# Side-chain replacements in a minibinder for a reductase-activating protein

A site made mostly of loops, with nonpolar side chains lying among charged groups and exposed backbone, asks a binder to cover greasy surface while satisfying its polar neighbours. Here the site belongs to the anaerobic ribonucleoside-triphosphate reductase-activating protein of *Proteiniclasticum*, and the binder is a helical protein of 66 residues. All structures are modelled, so every binding effect is a prediction rather than a measurement.

Target sequence: MSDRLSQNYRLKTDSDEKMIRISGIIEESIVDGPGLRFVVFTQGCVHNCKGCHNPETHSVEGGKLIGTSEIVNAYKNSGAAGITISGGEPFLQGEVLAFLGEEIHKLGGNVITYTGYTHEELLKLQMKTPSVKKLLQETDLLVDGPFIMDERTLDRPFIGSANQKIISLSKKGDSLLHLIRA

Starting binder: MTPTEQAQRLFIKLHRAILANDDELFEEAYDEAMEFLDEQPDSEDPELFRRYKRALIKLHYRFFRR

In silico complex, binder last:
Amino acid sequence: MSDRLSQNYRLKTDSDEKMIRISGIIEESIVDGPGLRFVVFTQGCVHNCKGCHNPETHSVEGGKLIGTSEIVNAYKNSGAAGITISGGEPFLQGEVLAFLGEEIHKLGGNVITYTGYTHEELLKLQMKTPSVKKLLQETDLLVDGPFIMDERTLDRPFIGSANQKIISLSKKGDSLLHLIRA
Amino acid sequence: MTPTEQAQRLFIKLHRAILANDDELFEEAYDEAMEFLDEQPDSEDPELFRRYKRALIKLHYRFFRR
């Protein structure tokens, strides 16, 4: 028997193993970024913000595992302009979410990432944690900062408290920012 | 302003109403957005506007189940 069967199994195994722990998906959202968004709510958070809008996402052992290929297929069918990664804390799963972001970019989409870290904290973390760097590299628009109840605001689109910033990290991010500012 | 840009402005009003947790503000924003979407049968991207309308209807259900 030739090595051809062995090669086929290795190729398939190498391509199939990226799983994300999520609390949920909204395939067509009009309120989680400009236009139509495919939203992934990740599971697991370390920030423990008082008044958090997604407290069910805090446990690192909750939620369910889903493969990136299943998410990409659902995204293709959604008509969304891009993906929004939110939920608990996406940067706890930076490696697989960066891979997801790369797949979305190959399809011409864009990536918005919500995080409880500040951008300054992420820039420091990426120096020691490659997965943080990878997810930042695949993020087009970053919505940073913890929700702070005393700074709650209704005056800025897509943020809940005034300390949060919307930061473009790419040319696609610049385009998203222009849509928000319209 | 394009119809897509106008839709985006209406969706921002919905998001503000959701953050305010205000039933009356949400219904006002929902009605305005739905009226606008119903007036776009000949848009340059009718599939997008059908998806907008579907998303808006689902959002209404989610908001009042919160």

The binder meets the target through helices 1 and 3. Each trial modifies the best design so far, initially the starting binder, and is compared with it.

## 1. L48F

Variant L48F is predicted to be a severely compromised binder. Binder Leu48, in helix 3, has no persistent target contact, yet with phenylalanine there the binder cannot be placed reliably. The contacts do not explain this loss.

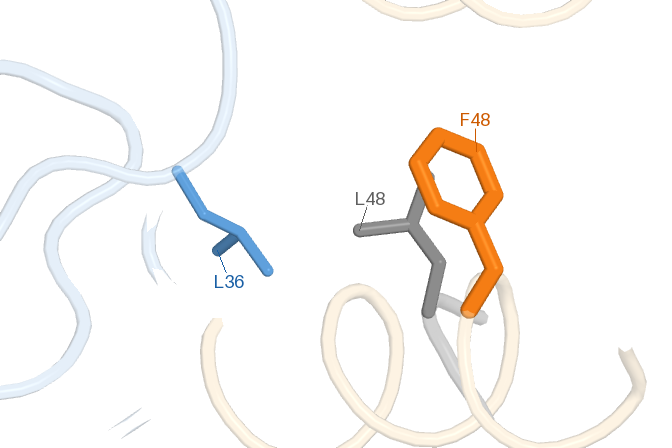
L48F near target Leu36, with the old side chain gray, the new one orange and the target blue. Dashes in these pictures mark polar contacts in a single prediction; a bond that most other predictions lack is treated as absent in the text.

## 2. R9E, L19H, R54W

Incorporating R9E, L19H and R54W is expected to reduce affinity. In helix 1, Glu9 loses a marginal contact with target Ala182, while His19 keeps the backbone hydrogen bond to target Arg152 and reaches target His53. In helix 3, Trp54 gives up the salt bridge to target Glu28. Neighbouring contacts also shift, and no single replacement can be blamed.

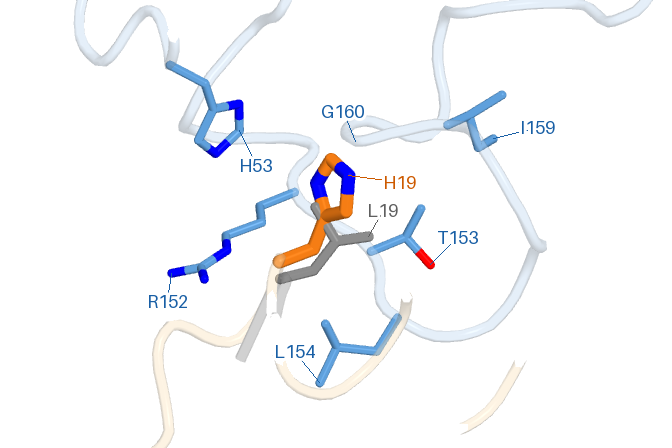
L19H beside target His53, Arg152 and Leu154.

## 3. L59F

The computed outcome of L59F is a strongly destabilized complex. Binder Leu59, in helix 3, rests against target Ile30 and Val31, whereas the variant has no well-defined binding mode. Both side chains are hydrophobic, so the ring's size or shape may be the obstacle.

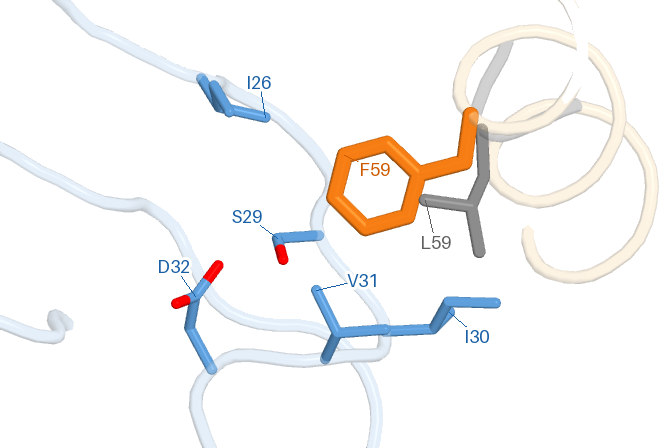
L59F beside target Ile30 and Val31.

## 4. R9K, H15W, L19I

With R9K, H15W and L19I adopted in helix 1, the target is predicted to be held more tightly. Binder His15 touches target Val31 and Phe158 and hydrogen-bonds to the latter's backbone. Trp15 loses that bond but keeps both neighbours and extends over target Arg156, Pro157 and Ile159. Binder Ile19 retains the backbone bond to target Arg152 and adds contact with Leu154, while binder Lys9, like the arginine, only grazes target Ala182.

The broad indole plausibly covers this loop better, although its effect is not isolated. All three replacements are carried forward.

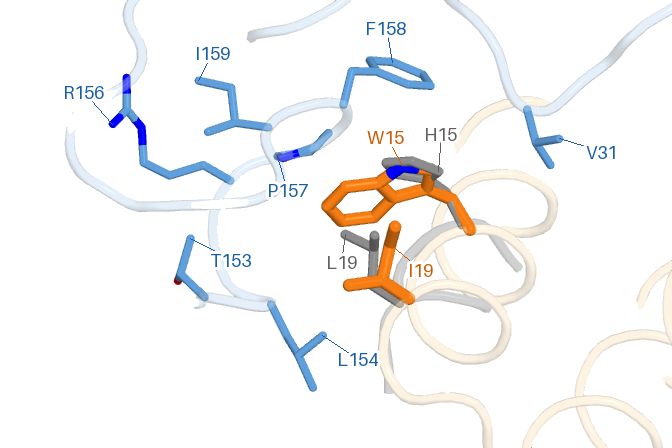
H15W and L19I with target Val31, Leu154 and Arg156 through Ile159.

## 5. R65N

In the model, variant R65N binds about as well as the best design so far. Neither side chain at this end of helix 3 steadily engages the target, which probably explains the tolerance. The replacement is not kept.

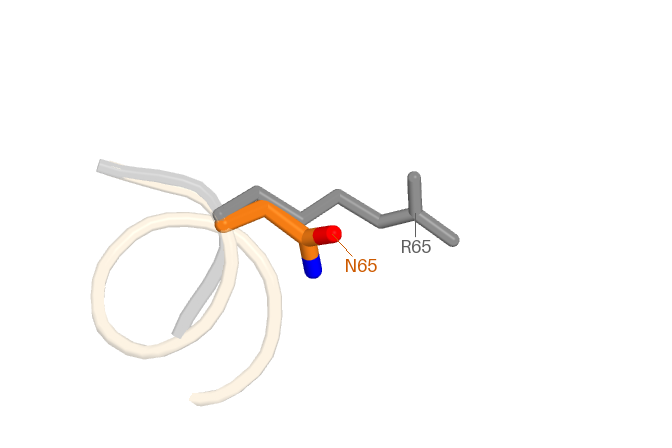
R65N, with no target residue near enough to draw.

## 6. P41R, D42N, Y52F

Incorporating P41R, D42N and Y52F is predicted to reduce affinity sharply. No dependable complex emerges. Binder Tyr52, in helix 3, lies against target Ile30 and Leu36, while binder loop residues Pro41 and Asp42 make no lasting target contact. The missing hydroxyl, an altered loop or both could be responsible.

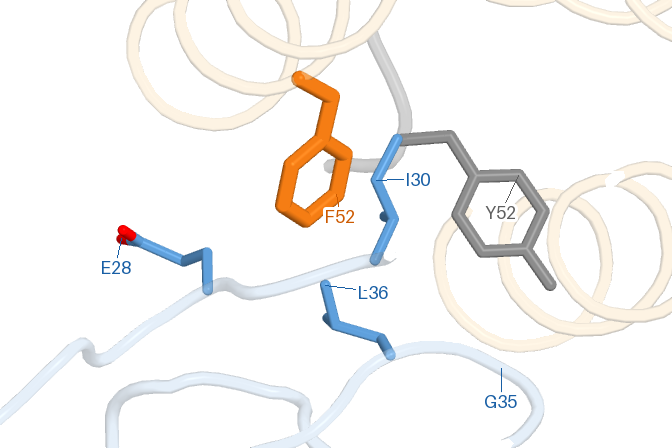
Y52F near target Ile30, Gly35 and Leu36.

## 7. W15Y, R51S, L59M

Together, W15Y, R51S and L59M greatly destabilize the modelled complex, leaving its geometry uncertain. Binder Arg51, in helix 3, forms a salt bridge with target Glu28 and hydrogen-bonds to the backbone of Asn77 and Ser78. Serine lacks both the charge and the reach. The other replacements alter two side chains that meet target Val31, so the causes cannot be separated.

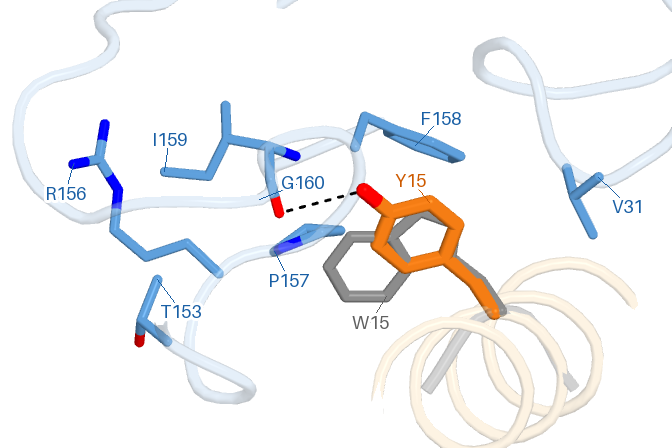
W15Y among target Val31, Pro157, Phe158 and Ile159.

## 8. T4E

Should T4E be adopted, the target is expected to be held about equally tightly. Binder position 4, early in helix 1, forms no stable contact in either version. Binder Leu48 and Tyr52 pick up contacts with target Leu36 and Gly35, respectively, without evident benefit. Thr4 stays.

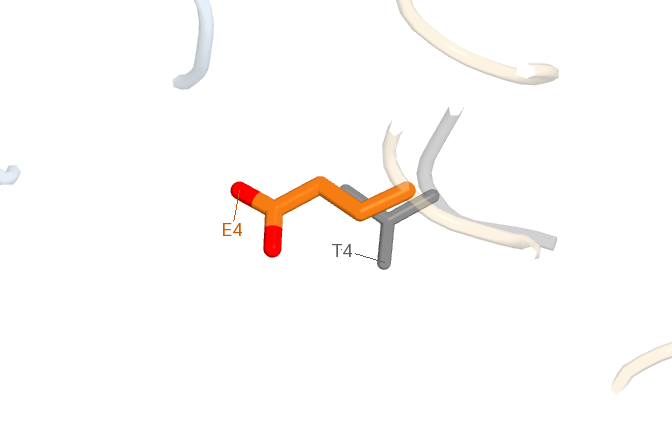
T4E, with no target residue within drawing range.

## 9. W15V, A55M, L56M

The variant bearing W15V, A55M and L56M is computed to be a far poorer binder, with no credible placement on the target. Valine probably cannot span the loop covered by binder Trp15. In helix 3, methionines may also crowd target Ile30, which both Ala55 and Leu56 of the binder touch.

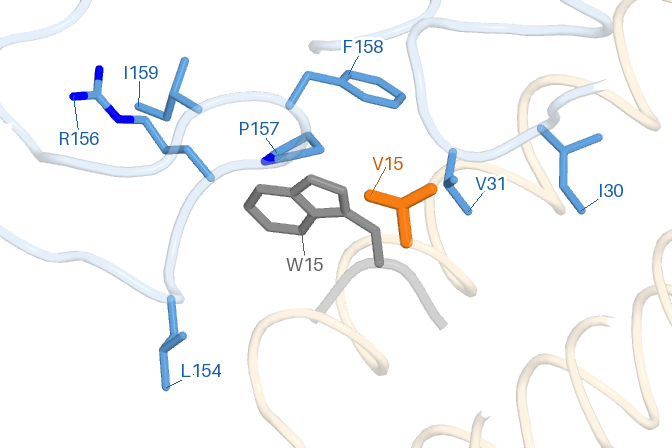
W15V facing target Val31, Pro157 and Phe158.

## 10. F11T, A20M, R51Y

Incorporating F11T, A20M and R51Y is expected to cut affinity greatly. The new contacts cannot be assigned with confidence. Threonine removes a helix 1 ring from target Ile30, methionine adds bulk beside target Leu154, and tyrosine cannot form the salt bridge to target Glu28. Any of these could contribute.

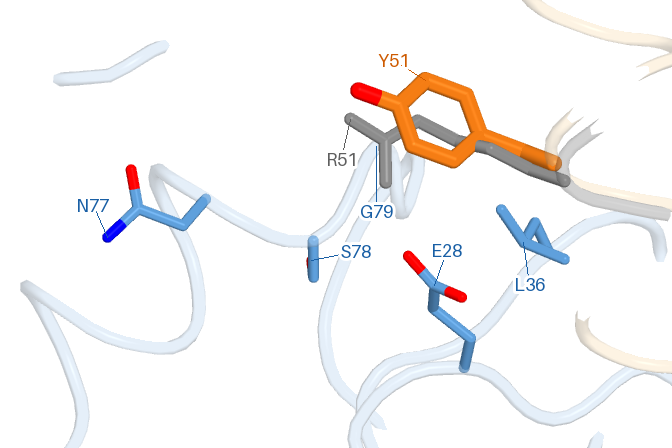
R51Y near target Glu28, Leu36, Asn77 and Ser78.

## 11. Q8A

The predicted outcome of Q8A is a much less stable complex. Binder Gln8, in helix 1, lies against target Pro34 and hydrogen-bonds to the backbone of Gly35. Alanine does neither. Since this is the only replacement, it suggests that an amide long enough to reach the loop backbone is an important anchor.

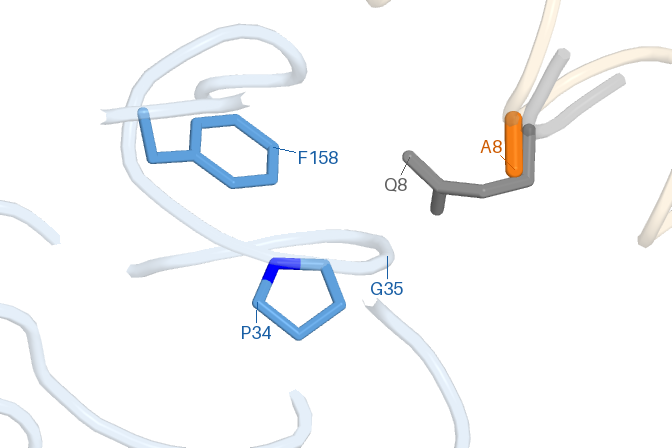
Q8A opposite target Pro34, Gly35 and Phe158.

## 12. R16L, R54W, L56A

Should R16L, R54W and L56A be adopted, the target is predicted to be held far more weakly. The variant finds no convincing orientation. Leucine cannot reproduce binder Arg16's hydrogen bond to the backbone of target Leu154, tryptophan offers no charge to target Glu28, and alanine offers less surface to target Ile30. Their separate costs are unknown.

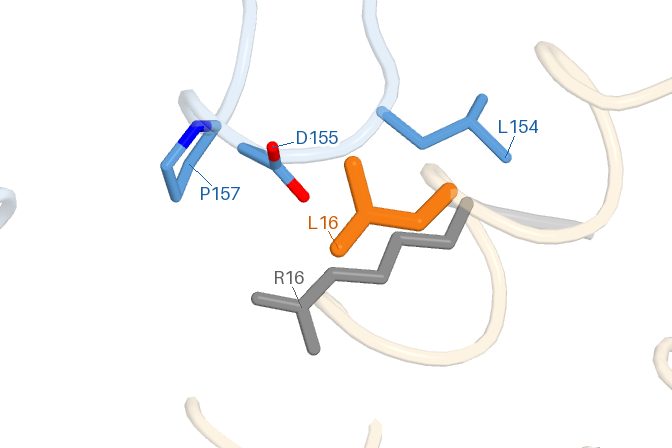
R16L near target Leu154, Asp155 and Pro157, with the variant superimposed on the earlier design's pose.

## 13. L14F, R54F, A55I

The variant with L14F, R54F and A55I is modelled as a heavily impaired binder whose position is unresolved. Binder Leu14, in helix 1, only brushes target Ile30 and Val31, while binder Ala55 sits against target Glu28 and Ile30. Enlarging either may disturb the fit, and the salt bridge from binder Arg54 is removed as well.

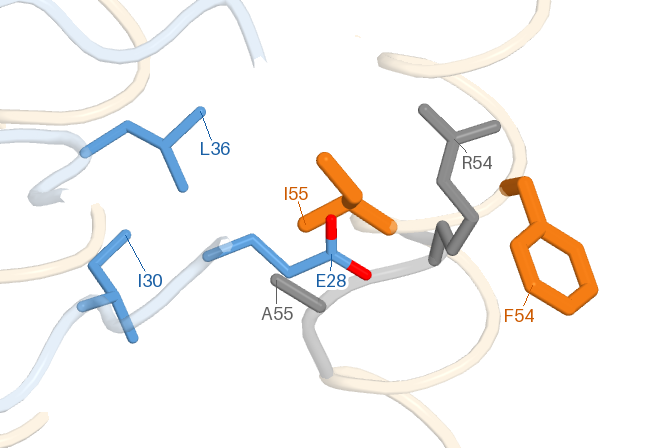
A55I and R54F beside target Glu28, Ile30 and Leu36.

## 14. R54E

Incorporating R54E is predicted to leave affinity essentially unaltered, even though a like charge replaces the salt bridge to target Glu28. Binder Arg51 gains packing against that glutamate, perhaps compensating, but loses its hydrogen bond to target Ser78. Binder Ala20 and Ala55 also shed contacts. The bridge from position 54 appears dispensable, but the replacement is not kept.

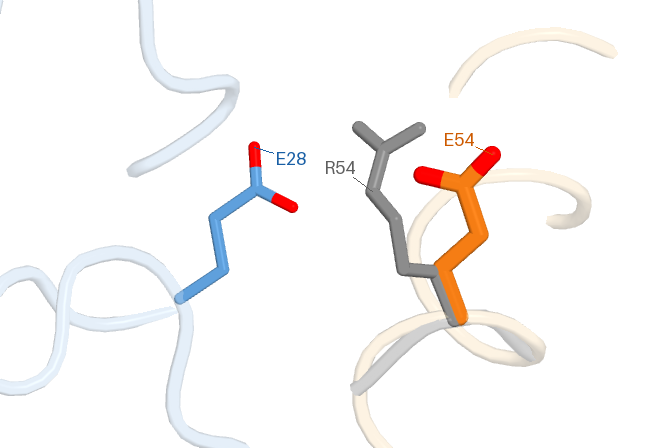
R54E next to target Glu28.

## 15. W15E, Y52D, L56P

The computed outcome of W15E, Y52D and L56P is severe destabilization, with no trustworthy bound arrangement. Carboxylates replace rings that cover nonpolar target residues, including Val31, Phe158, Ile30 and Leu36, and burying charge is generally costly. Proline may additionally distort helix 3 where it meets target Ile30.

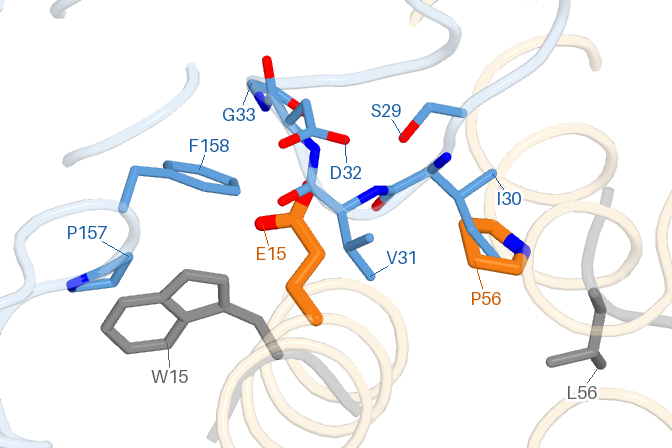
W15E and L56P near target Ile30, Val31 and Phe158, with the variant overlaid on the earlier design's pose.

## 16. A55S

Should A55S be adopted, the target is expected to be held more weakly. Binder Ser55 gains a hydrogen bond to the backbone of target Glu28 but loses alanine's packing against Glu28 and Ile30. Binder Arg51 changes contacts just as in trial 14. The new bond probably fails to repay the lost nonpolar contact and the cost of stripping water from a hydroxyl.

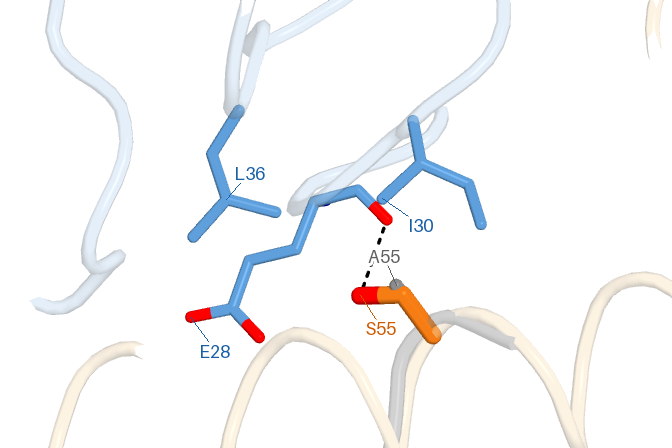
A55S against target Glu28, Ile30 and Leu36.

## 17. R62A

Variant R62A is predicted to be a much weaker binder. Binder Arg62, late in helix 3, leans on target Ile26, which alanine does not reach. No salt bridge to the target is involved, so arginine's long side chain may serve here as packing surface.

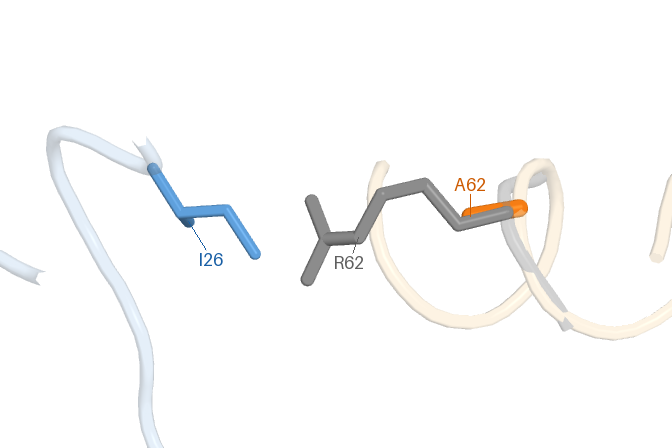
R62A opposite target Ile26.

## 18. I19Q

Incorporating I19Q is predicted to boost affinity. Like isoleucine, binder Gln19 makes a backbone hydrogen bond to target Arg152 and touches Leu154, while binder Ala20 loses its contact with that leucine in this comparison. A polar tip may suit this partly charged loop, but the contacts do not explain the gain. The replacement is carried forward.

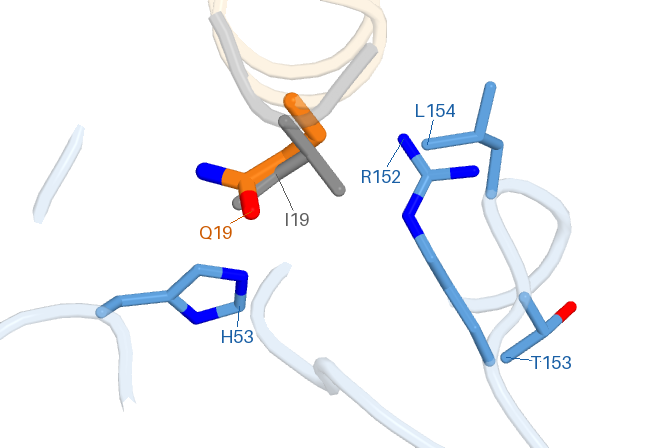
I19Q beside target His53, Arg152 and Leu154.

## The resulting design and what the target favors

The best design overall carries R9K, H15W and L19Q. It has a confidently modelled interface and is predicted to bind better than the starting binder.

Final sequence: MTPTEQAQKLFIKLWRAIQANDDELFEEAYDEAMEFLDEQPDSEDPELFRRYKRALIKLHYRFFRR

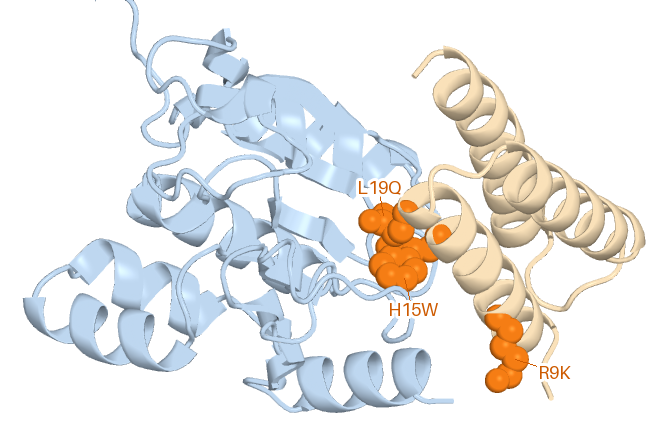
The final complex, with the target pale blue, the binder pale orange and side chains that differ from the start as orange spheres.

The predictions favor hydrophobic cover for target Ile30 and Val31, supplied by binder Phe11, Trp15, Ile18, Tyr52, Ala55, Leu56 and Leu59. Single replacements in the binder support a hydrogen-bonding amide at position 8, alanine over serine at 55, leucine over phenylalanine at 59, a long side chain at 62 and glutamine over isoleucine at 19. A broad aromatic at 15, spanning target Arg156 through Ile159, and arginine at 51, pairing with target Glu28, also appear favored, though that evidence comes from combined replacements.

Binder positions 4, 54 and 65 tolerate the charge changes tried singly. The predictions argue against phenylalanine at 48 or 59, shortening 8 or 62 to alanine, and trading nonpolar contact for a hydrogen bond at 55. Less directly, they disfavor acidic residues or proline in the hydrophobic face.